The target was a STAS domain-containing protein from Geodermatophilaceae. Its site, addressed here by an antibody Fv, spanned helices, strands and loops rich in charged side chains.

Target sequence: MTEPAEDTAPEHGSISLVDDGELLVFTGEIDKDVVRHFRVTVRPAQWPSRVDAREVTFMSSAGLELMVHLARKQKRAGAELELVEPPTSLRLLLNQTGLNRVFRSVPAPVTPA

Starting Fv: VH: EVTLKESGPALVKPTQTLTLTCTFSGFSLSTVSMAAGWIRQPPGKALEWLANINAEDNKSYNPSLKNRLTISKDTSKNQVVLTMTNMDPVDTATYYCARIAGSAIKVWGQGTMVTVSS VL: DIQMTQSPSSLSASVGDRVTITCLASEDIEGDLAWYQQKPGKAPKLLIYAADALKSGVPSRFSGSGSGTDYTLTISSLQPEDFATYYCQQKDGTLITFGGGTKVEIK

This is the structural model for those sequences.
């Protein structure tokens, strides 16, 4: 009988590396457990310049701290962190915390089919 | 799928200015996460990076060549342009445009051979 | 500038061989290293980024490892389509530096 795994993926939110490593998709509630799972599974050298936040329902202080760290990694590499289509609640949170200047918010692509 | 295609002259005379154009297909250069660059390769030799430009129009150049290089983009034409002044026979190479993501070149153009001779 | 020293400059191998190529950086590059494959007359293509992350569609016989200044590309069982020249590359802020290349030839 094996001990249960203690580091399983949370079900209430996720951070997934997609698009061949070029995009992080934040979904649901981004709390300390979601952030911890991400840091264990994705090394800083793998961190991309784009975060898709359209499906975020809650952003904790741990989630905001991760976003700042992502932005610093990109700045050292001569790039800026892009935040794709942040929901209104996240934009307000960034304004209230003074973090709106740290990220470059961008709209979803408006490319004709 | 993103593809890149270089265009420009195959033959350039010494002292002339080379202008190369890279046309992006499969997405728009107005996408702010996109960085583009140029790399060259003399026949039988190693790859040499030339220049990068990002969505914010921040530019960087190989320090040994920076006085000869200019990189720019035209988002309305989905193009990135490299200009290299005072061409010399040692600049004969295949020139590649590149899509850069993070620290890696994710997509390469097919390359265009530029010969510099009288 | 960070110097990238790649070795060997060439090697001969047979189909099925395990092939190892090394790349040494003059400074710690913290895993920001990529590997490219280039066949004659063709553009390079990305195999591995972030030292050990396989690009989608790249066969699993390719693997990368290393940290700090020392990095390795391994082909576990060489296939006929793997005879090519391989380059490592790092990006230091905005500057990009390539290794000198390793030509893998049929024995």
């Amino acid at each position: 009988m094996t001990e249960p795994a203690e580091d399983t993926a949370p079900e209430h939110g996720s951070i997934s590396l997609v698009d061949d490593g070029e995009l992080l998709v934040f979904t649901g509630e981004i709390d300390k457990d979601v952030v911890r799972h991400f840091r264990v599974t994705v090394r800083p050298a793998q961190w991309p310049s784009r975060v898709d936040a359209r499906e975020v329902t809650f952003m904790s202080s741990a989630g905001l701290e991760l976003m700042v760290h992502l932005a610093r990694k990109q700045k050292r590499a001569g790039a800026e962190l892009e935040l794709v289509e942040p929901p209104t609640s996240l934009r307000l949170l960034l304004n209230q915390t003074g973090l709106n200047r740290v990220f470059r918010s961008v709209p979803a692509p408006v490319t004709p089919a | 799928e993103v593809t890149l295609k270089e265009s420009g002259p195959a033959l350039v005379k010494p002292t002339q200015t080379l202008t190369l154009t890279c046309t992006f297909s499969g997405f728009s250069l107005s996408t702010v996460s996109m960085a583009a660059g140029w790399i060259r390769q003399p026949p039988g030799k190693a790859l040499e990076w030339l220049a990068n430009i990002n969505a914010e129009d921040n530019k960087s150049y190989n320090p040994s060549l920076k006085n000869r290089l200019t990189i720019s983009k035209d988002t309305s034409k989905n193009q990135v342009v490299l200009t290299m002044t005072n061409m010399d026979p040692v600049d004969t190479a295949t020139y590649y445009c590149a899509r850069i993501a993070g620290s890696a070149i994710k997509v390469w153009g097919q390359g265009t051979m530029v010969t510099v001779s009288s | 500038d960070i110097q990238m020293t790649q070795s060997p400059s060439s090697l001969s191998a047979s189909v099925g061989d395990r092939v190892t190529i090394t790349c040494l950086a003059s400074e710690d590059i913290e895993g920001d290293l990529a590997w490219y494959q280039q066949k004659p007359g063709k553009a390079p293509k990305l195999l591995i980024y972030a030292a050990d992350a396989l690009k989608s569609g790249v066969p699993s016989r390719f693997s990368g490892s290393g940290s700090g200044t020392d990095y390795t590309l391994t082909i576990s069982s060489l296939q006929p389509e793997d005879f090519a020249t391989y380059y490592c590359q790092q990006k230091d802020g905005t500057l990009i530096t390539f290794g000198g290349g390793t030509k893998v030839e049929i024995k």

Numbering is sequential along each chain. All structures and outcomes were model predictions, and none was tested by experiment.

## Variant 1: light-chain Leu54 and Ser56

With glutamine in place of light-chain Leu54 and threonine in place of Ser56, the design ranked level with the start, which was retained. Gln54 only grazed target Asp20, while Thr56 kept a backbone hydrogen bond to it and added a side-chain one. Elsewhere, heavy-chain contacts with target Glu82 were lost.

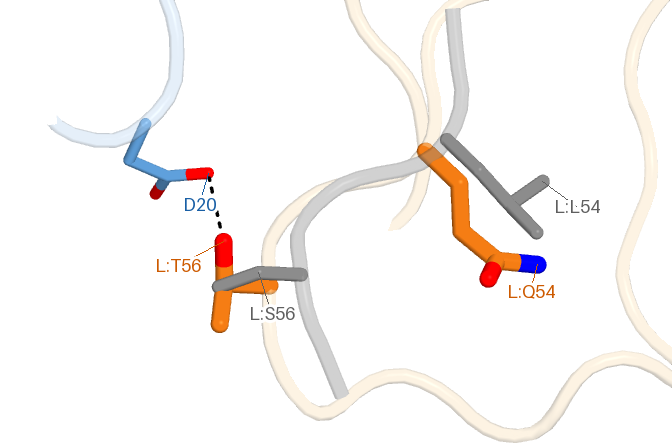
Light-chain Leu54 to glutamine and Ser56 to threonine near target Asp20, with old side chains gray, new ones orange and target residues blue. These views use one predicted model apiece and draw its polar contacts as dashes; a bond that most other predictions lack is treated as absent in the text.

## Variant 2: heavy-chain Lys106

Arginine in place of heavy-chain Lys106, in CDR-H3, raised predicted affinity sharply and was carried forward. Both residues hydrogen-bonded to the backbone of target Asp20, but arginine also lay against target Glu22 and formed a salt bridge with it. Its broad guanidinium group probably served both partners more readily than lysine's single amine.

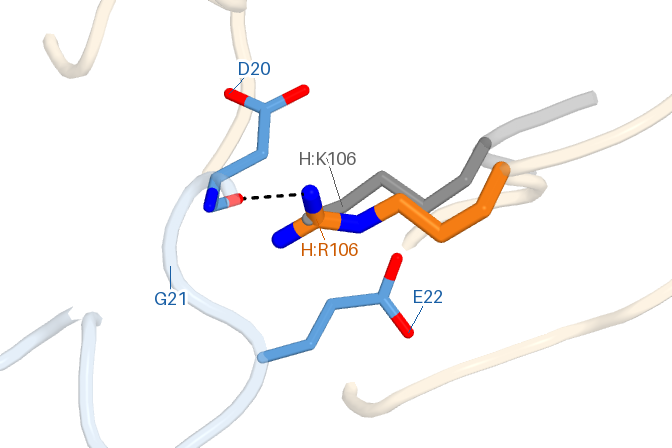
Arginine in place of heavy-chain Lys106, beside target Asp20, Gly21 and Glu22.

## Variant 3: heavy-chain Ala55 and light-chain Asp52

Aspartate in place of heavy-chain Ala55, with glutamine in place of light-chain Asp52, left predicted affinity about the same, and neither was kept. Unlike alanine, Asp55 paired with target Arg104, though close to the like charge of Glu82. Gln52 touched target Arg43 without the former salt bridge. Gains and losses may have cancelled.

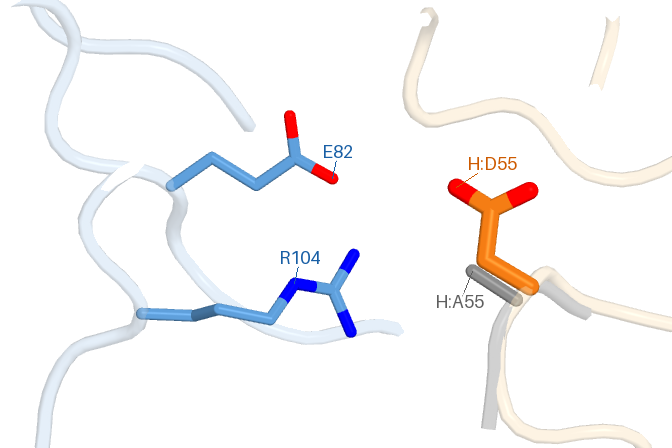
Aspartate in place of heavy-chain Ala55, near target Glu82 and Arg104.

## Variant 4: heavy-chain Val32 and light-chain Ala53

Proline in place of heavy-chain Val32 and serine in place of light-chain Ala53 ranked better, giving the best design so far. Where valine had only brushed target Glu82, the proline ring rested against Glu82, Arg104 and Val106. Serine's hydroxyl turned a marginal contact with target Gln46 into a hydrogen bond. Heavy-chain Arg106 also gained a salt bridge to target Asp20. Either mutation, or both, could have been responsible.

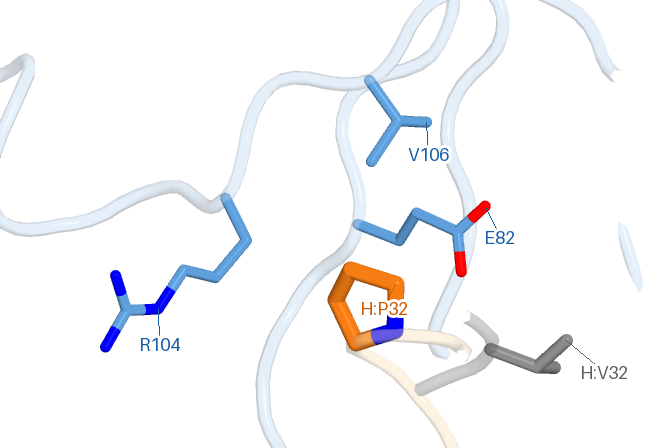
Proline in place of heavy-chain Val32, near target Glu82, Arg104 and Val106, with the old binder laid onto the new pose.

## Variant 5: heavy-chain Thr31

Predicted affinity held steady with isoleucine in place of heavy-chain Thr31, so threonine stayed. Both side chains merely skimmed target Glu82.

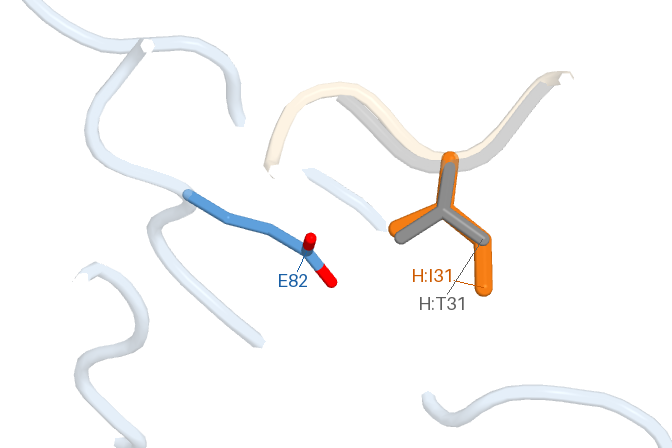
Isoleucine in place of heavy-chain Thr31, near target Glu82.

## Variant 6: light-chain Asp52

Tyrosine in place of light-chain Asp52 ranked alongside the best design so far and was set aside. The salt bridge to target Arg43 gave way to packing, a familiar role for an aromatic ring beside arginine.

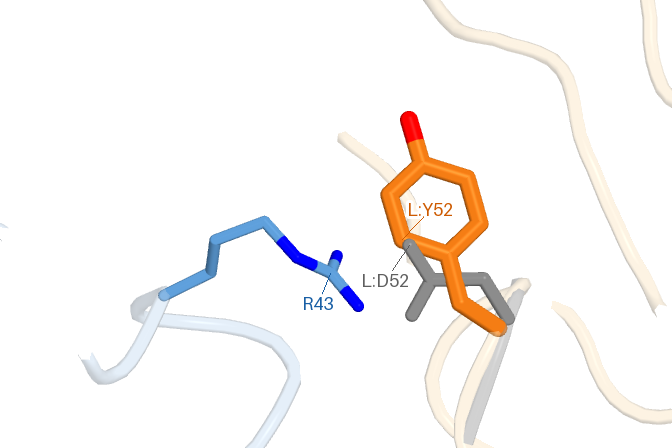
Tyrosine in place of light-chain Asp52, beside target Arg43.

## Variant 7: light-chain Asp52

Glutamate in place of light-chain Asp52 made little difference to the ranking, and aspartate remained. Despite keeping the charge, glutamate scarcely met target Arg43, suggesting that the original salt bridge contributed little.

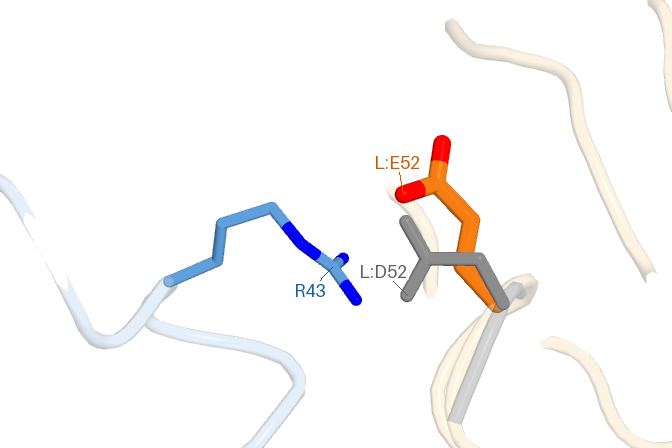
Glutamate in place of light-chain Asp52, beside target Arg43.

## Variant 8: heavy-chain Arg106

With tryptophan in place of heavy-chain Arg106, predicted affinity fell steeply, and the mutation was dropped. The complex could not be modelled reliably, leaving the new contacts unknown. A bulky, neutral indole presumably could not replace arginine's salt bridges to target Asp20 and Glu22.

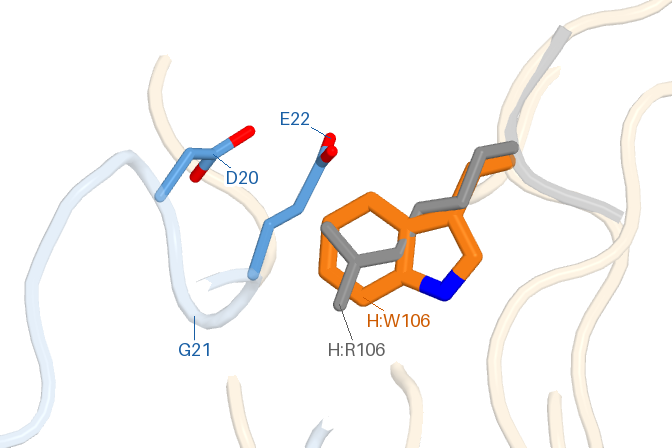
Tryptophan in place of heavy-chain Arg106, with target Asp20, Gly21 and Glu22.

## Variant 9: light-chain Ala50 and Lys55

The variant with glutamine in place of light-chain Ala50 and asparagine in place of Lys55 ranked far worse and was discarded. Alanine had nestled against target Ala45 and Gln46, and lysine had paired with target Asp20. No dependable binding geometry emerged, so crowding at the first position and lost charge at the second remained only possible explanations.

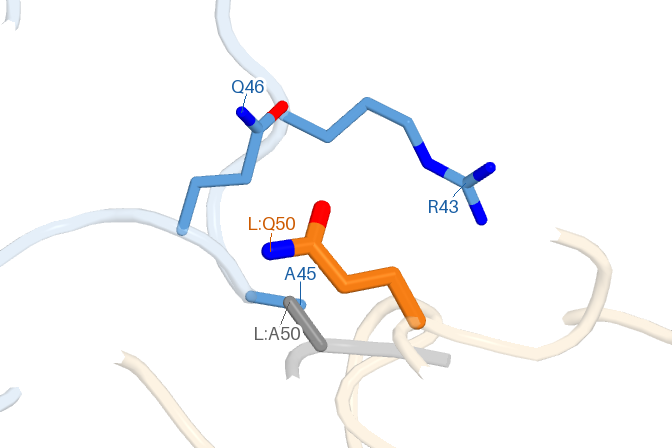
Glutamine in place of light-chain Ala50, with target Arg43, Ala45 and Gln46.

## Variant 10: light-chain Ser53

Asparagine in place of light-chain Ser53 gave similar predicted affinity, and serine was retained. The amide preserved the hydrogen bond to target Gln46, and its extra packing there brought no evident benefit.

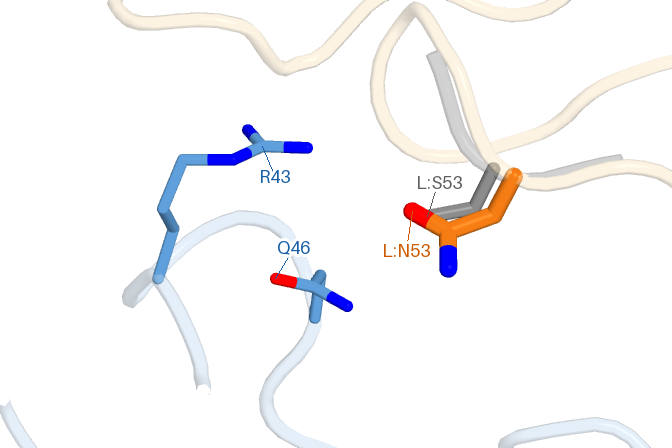
Asparagine in place of light-chain Ser53, near target Arg43 and Gln46.

## Variant 11: heavy-chain Arg106

Lysine in place of heavy-chain Arg106 ranked worse, so arginine stayed. Lysine still bonded to the backbone of target Asp20 and paired with Glu22, but lacked the Asp20 salt bridge and the packing against Glu22. Positive charge alone apparently did not account for arginine's contribution.

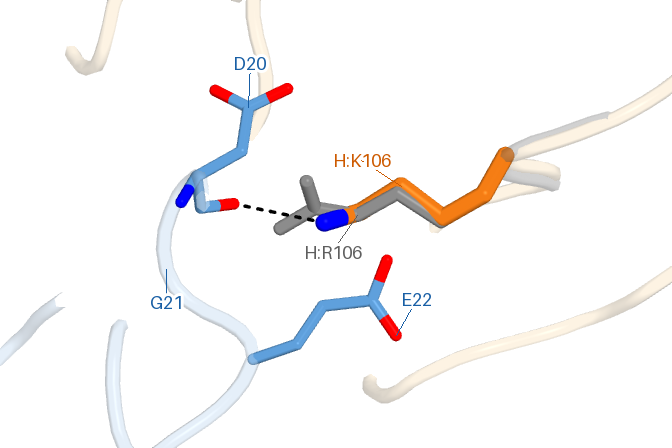
Lysine in place of heavy-chain Arg106, beside target Asp20, Gly21 and Glu22.

## Variant 12: light-chain Lys91

With phenylalanine in place of light-chain Lys91, in CDR-L3, predicted affinity was lower, and lysine was kept. The ring touched target Ala77 but could not donate lysine's hydrogen bond to its backbone. Heavy-chain Arg106 also lost its salt bridge to target Asp20. These losses seemingly outweighed a new backbone hydrogen bond between light-chain Gly93 and target Arg76.

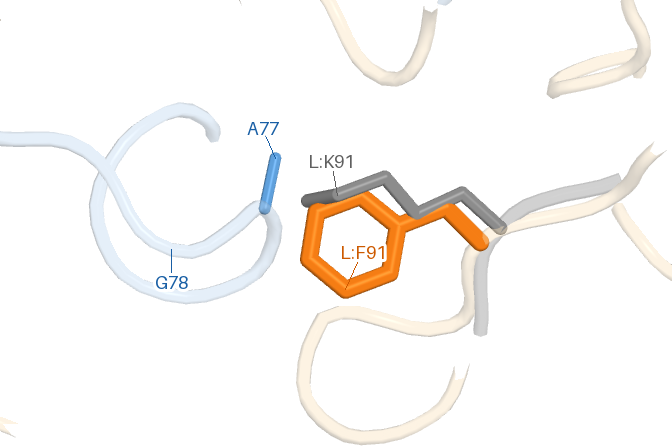
Phenylalanine in place of light-chain Lys91, near target Ala77 and Gly78.

## Variant 13: light-chain Asp32

Methionine in place of light-chain Asp32, in CDR-L1, hardly moved the ranking and was not adopted. A salt bridge to target Lys73 was traded for nonpolar contact with target Ala45, perhaps of comparable worth.

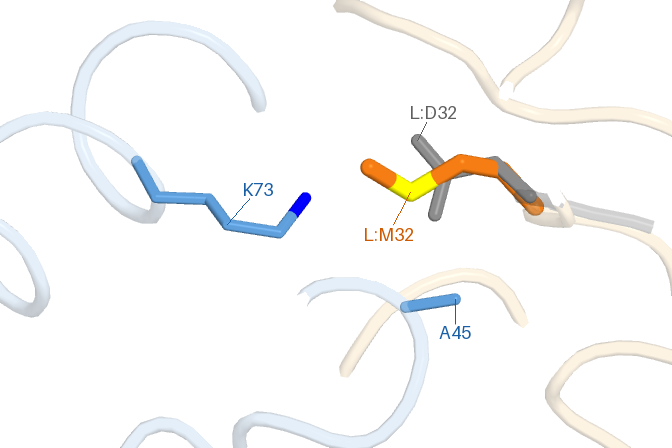
Methionine in place of light-chain Asp32, near target Ala45 and Lys73.

## Variant 14: heavy-chain Pro32 and light-chain Tyr49

With asparagine in place of heavy-chain Pro32 and lysine in place of light-chain Tyr49, predicted affinity was much lower, and neither was kept. Proline's packing against target Glu82, Arg104 and Val106 largely disappeared. In the framework, tyrosine's hydrogen bond to the target Asp20 backbone gave way to lysine's bond to the Gly21 backbone and salt bridge with Glu22. Light-chain Lys55 also lost its pairing with target Asp20. The cost could not be assigned to one mutation.

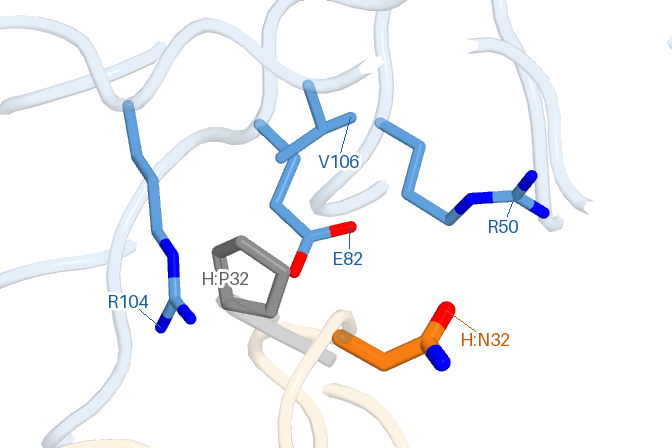
Asparagine in place of heavy-chain Pro32, near target Arg50, Glu82, Arg104 and Val106.

## Variant 15: light-chain Asp52 and Gly93

Proline in place of light-chain Asp52, together with leucine in place of Gly93, ranked far worse and went no further. Proline met target Arg43 without a salt bridge, while leucine added packing and a backbone hydrogen bond at target Arg76, which glycine had only grazed. Heavy-chain Ser33 lost a backbone hydrogen bond to target Glu82. These contacts did not readily explain so large a fall; either mutation may have strained its loop.

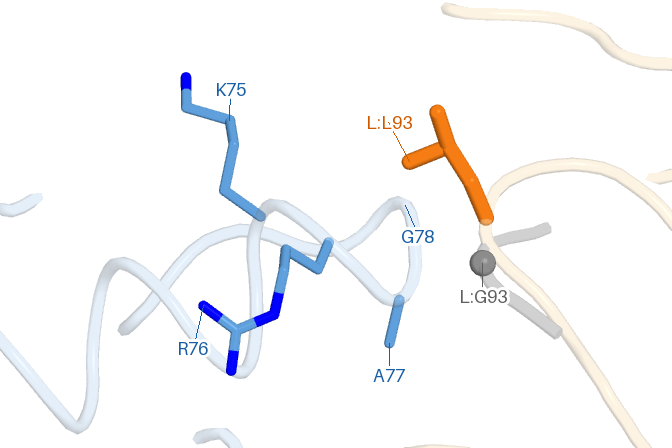
Leucine in place of light-chain Gly93, near target Lys75, Arg76, Ala77 and Gly78.

## Variant 16: light-chain Asp92

With leucine in place of light-chain Asp92, predicted affinity rose, and the mutation was carried forward. Aspartate had made no lasting target contact, and leucine only brushed target Arg76, but light-chain Glu30 gained a salt bridge to that arginine. The benefit may have been indirect, with removal of a negative charge letting Glu30 settle there.

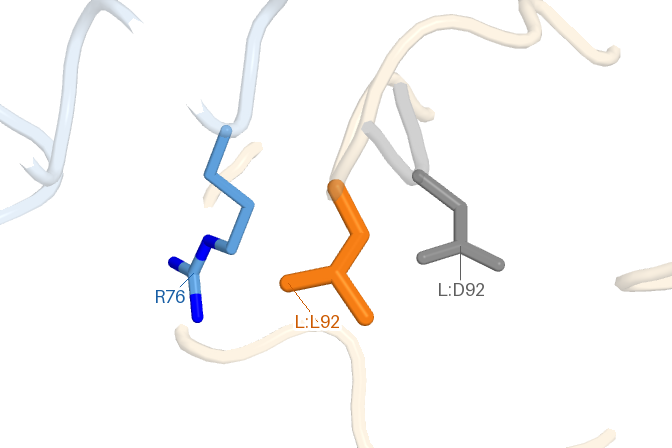
Leucine in place of light-chain Asp92, near target Arg76.

## Variant 17: light-chain Lys55

Asparagine in place of light-chain Lys55 ranked worse and was rejected. The shorter, neutral residue lost both the packing and the salt bridge at target Asp20. That aspartate also lost its salt bridge to heavy-chain Arg106 and its bond to the light-chain Ser56 backbone, suggesting that lysine supported a wider network.

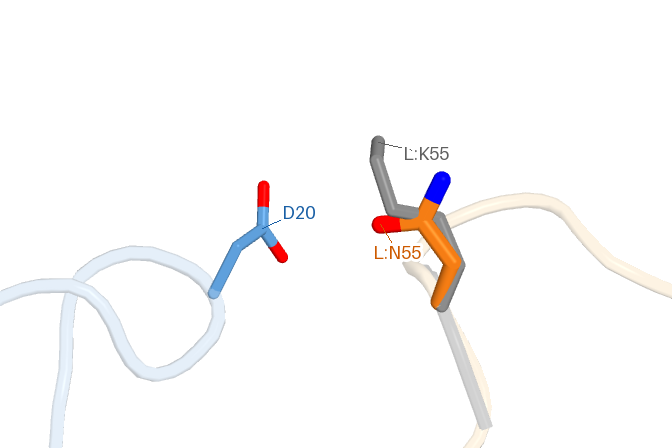
Asparagine in place of light-chain Lys55, near target Asp20.

## Variant 18: light-chain Gly31

Arginine in place of light-chain Gly31 left predicted affinity essentially unchanged, and glycine remained. Glycine had scarcely reached target Ala45. Arginine lay against target Arg43, but the like charges, and the loss of light-chain Ala50's backbone hydrogen bond to Arg43, may have offset that packing.

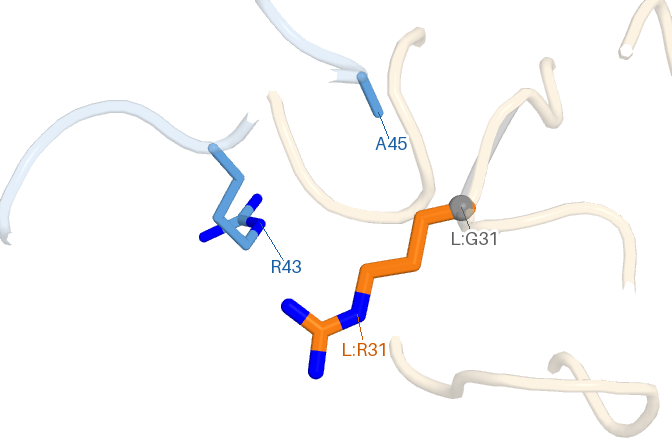
Arginine in place of light-chain Gly31, near target Arg43 and Ala45.

## The resulting design

Variant 16 was the best overall and ranked far better than the start, with a confidently predicted interface. Its mutations were heavy-chain Pro32 and Arg106 and light-chain Ser53 and Leu92.

Final Fv: VH: EVTLKESGPALVKPTQTLTLTCTFSGFSLSTPSMAAGWIRQPPGKALEWLANINAEDNKSYNPSLKNRLTISKDTSKNQVVLTMTNMDPVDTATYYCARIAGSAIRVWGQGTMVTVSS VL: DIQMTQSPSSLSASVGDRVTITCLASEDIEGDLAWYQQKPGKAPKLLIYAADSLKSGVPSRFSGSGSGTDYTLTISSLQPEDFATYYCQQKLGTLITFGGGTKVEIK

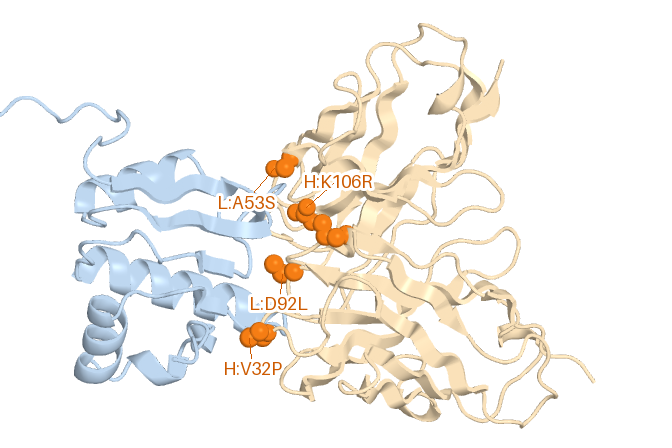
The final complex, with the target pale blue, the binder pale orange and side chains that differ from the start as orange spheres.

Above all, the predictions favored long, positively charged side chains at target Asp20 and Glu22: arginine rather than lysine at heavy-chain 106, and lysine at light-chain 55. They also favored a hydrogen-bond donor, lysine, at light-chain 91 facing the target Ala77 backbone, and leucine over aspartate at light-chain 92. Proline at heavy-chain 32, against target Glu82 and Arg104, was favored jointly with a small polar residue at light-chain 53, facing target Gln46.

The salt bridges from light-chain 32 and 52 appeared dispensable. The changes to avoid, by these predictions, were aromatic replacements at heavy-chain 106 or light-chain 91 and a short, neutral residue at light-chain 55. Light-chain Lys49, Gln50, Pro52 and Leu93 and heavy-chain Asn32 also warranted caution, though each was seen only within a poorly ranked pair.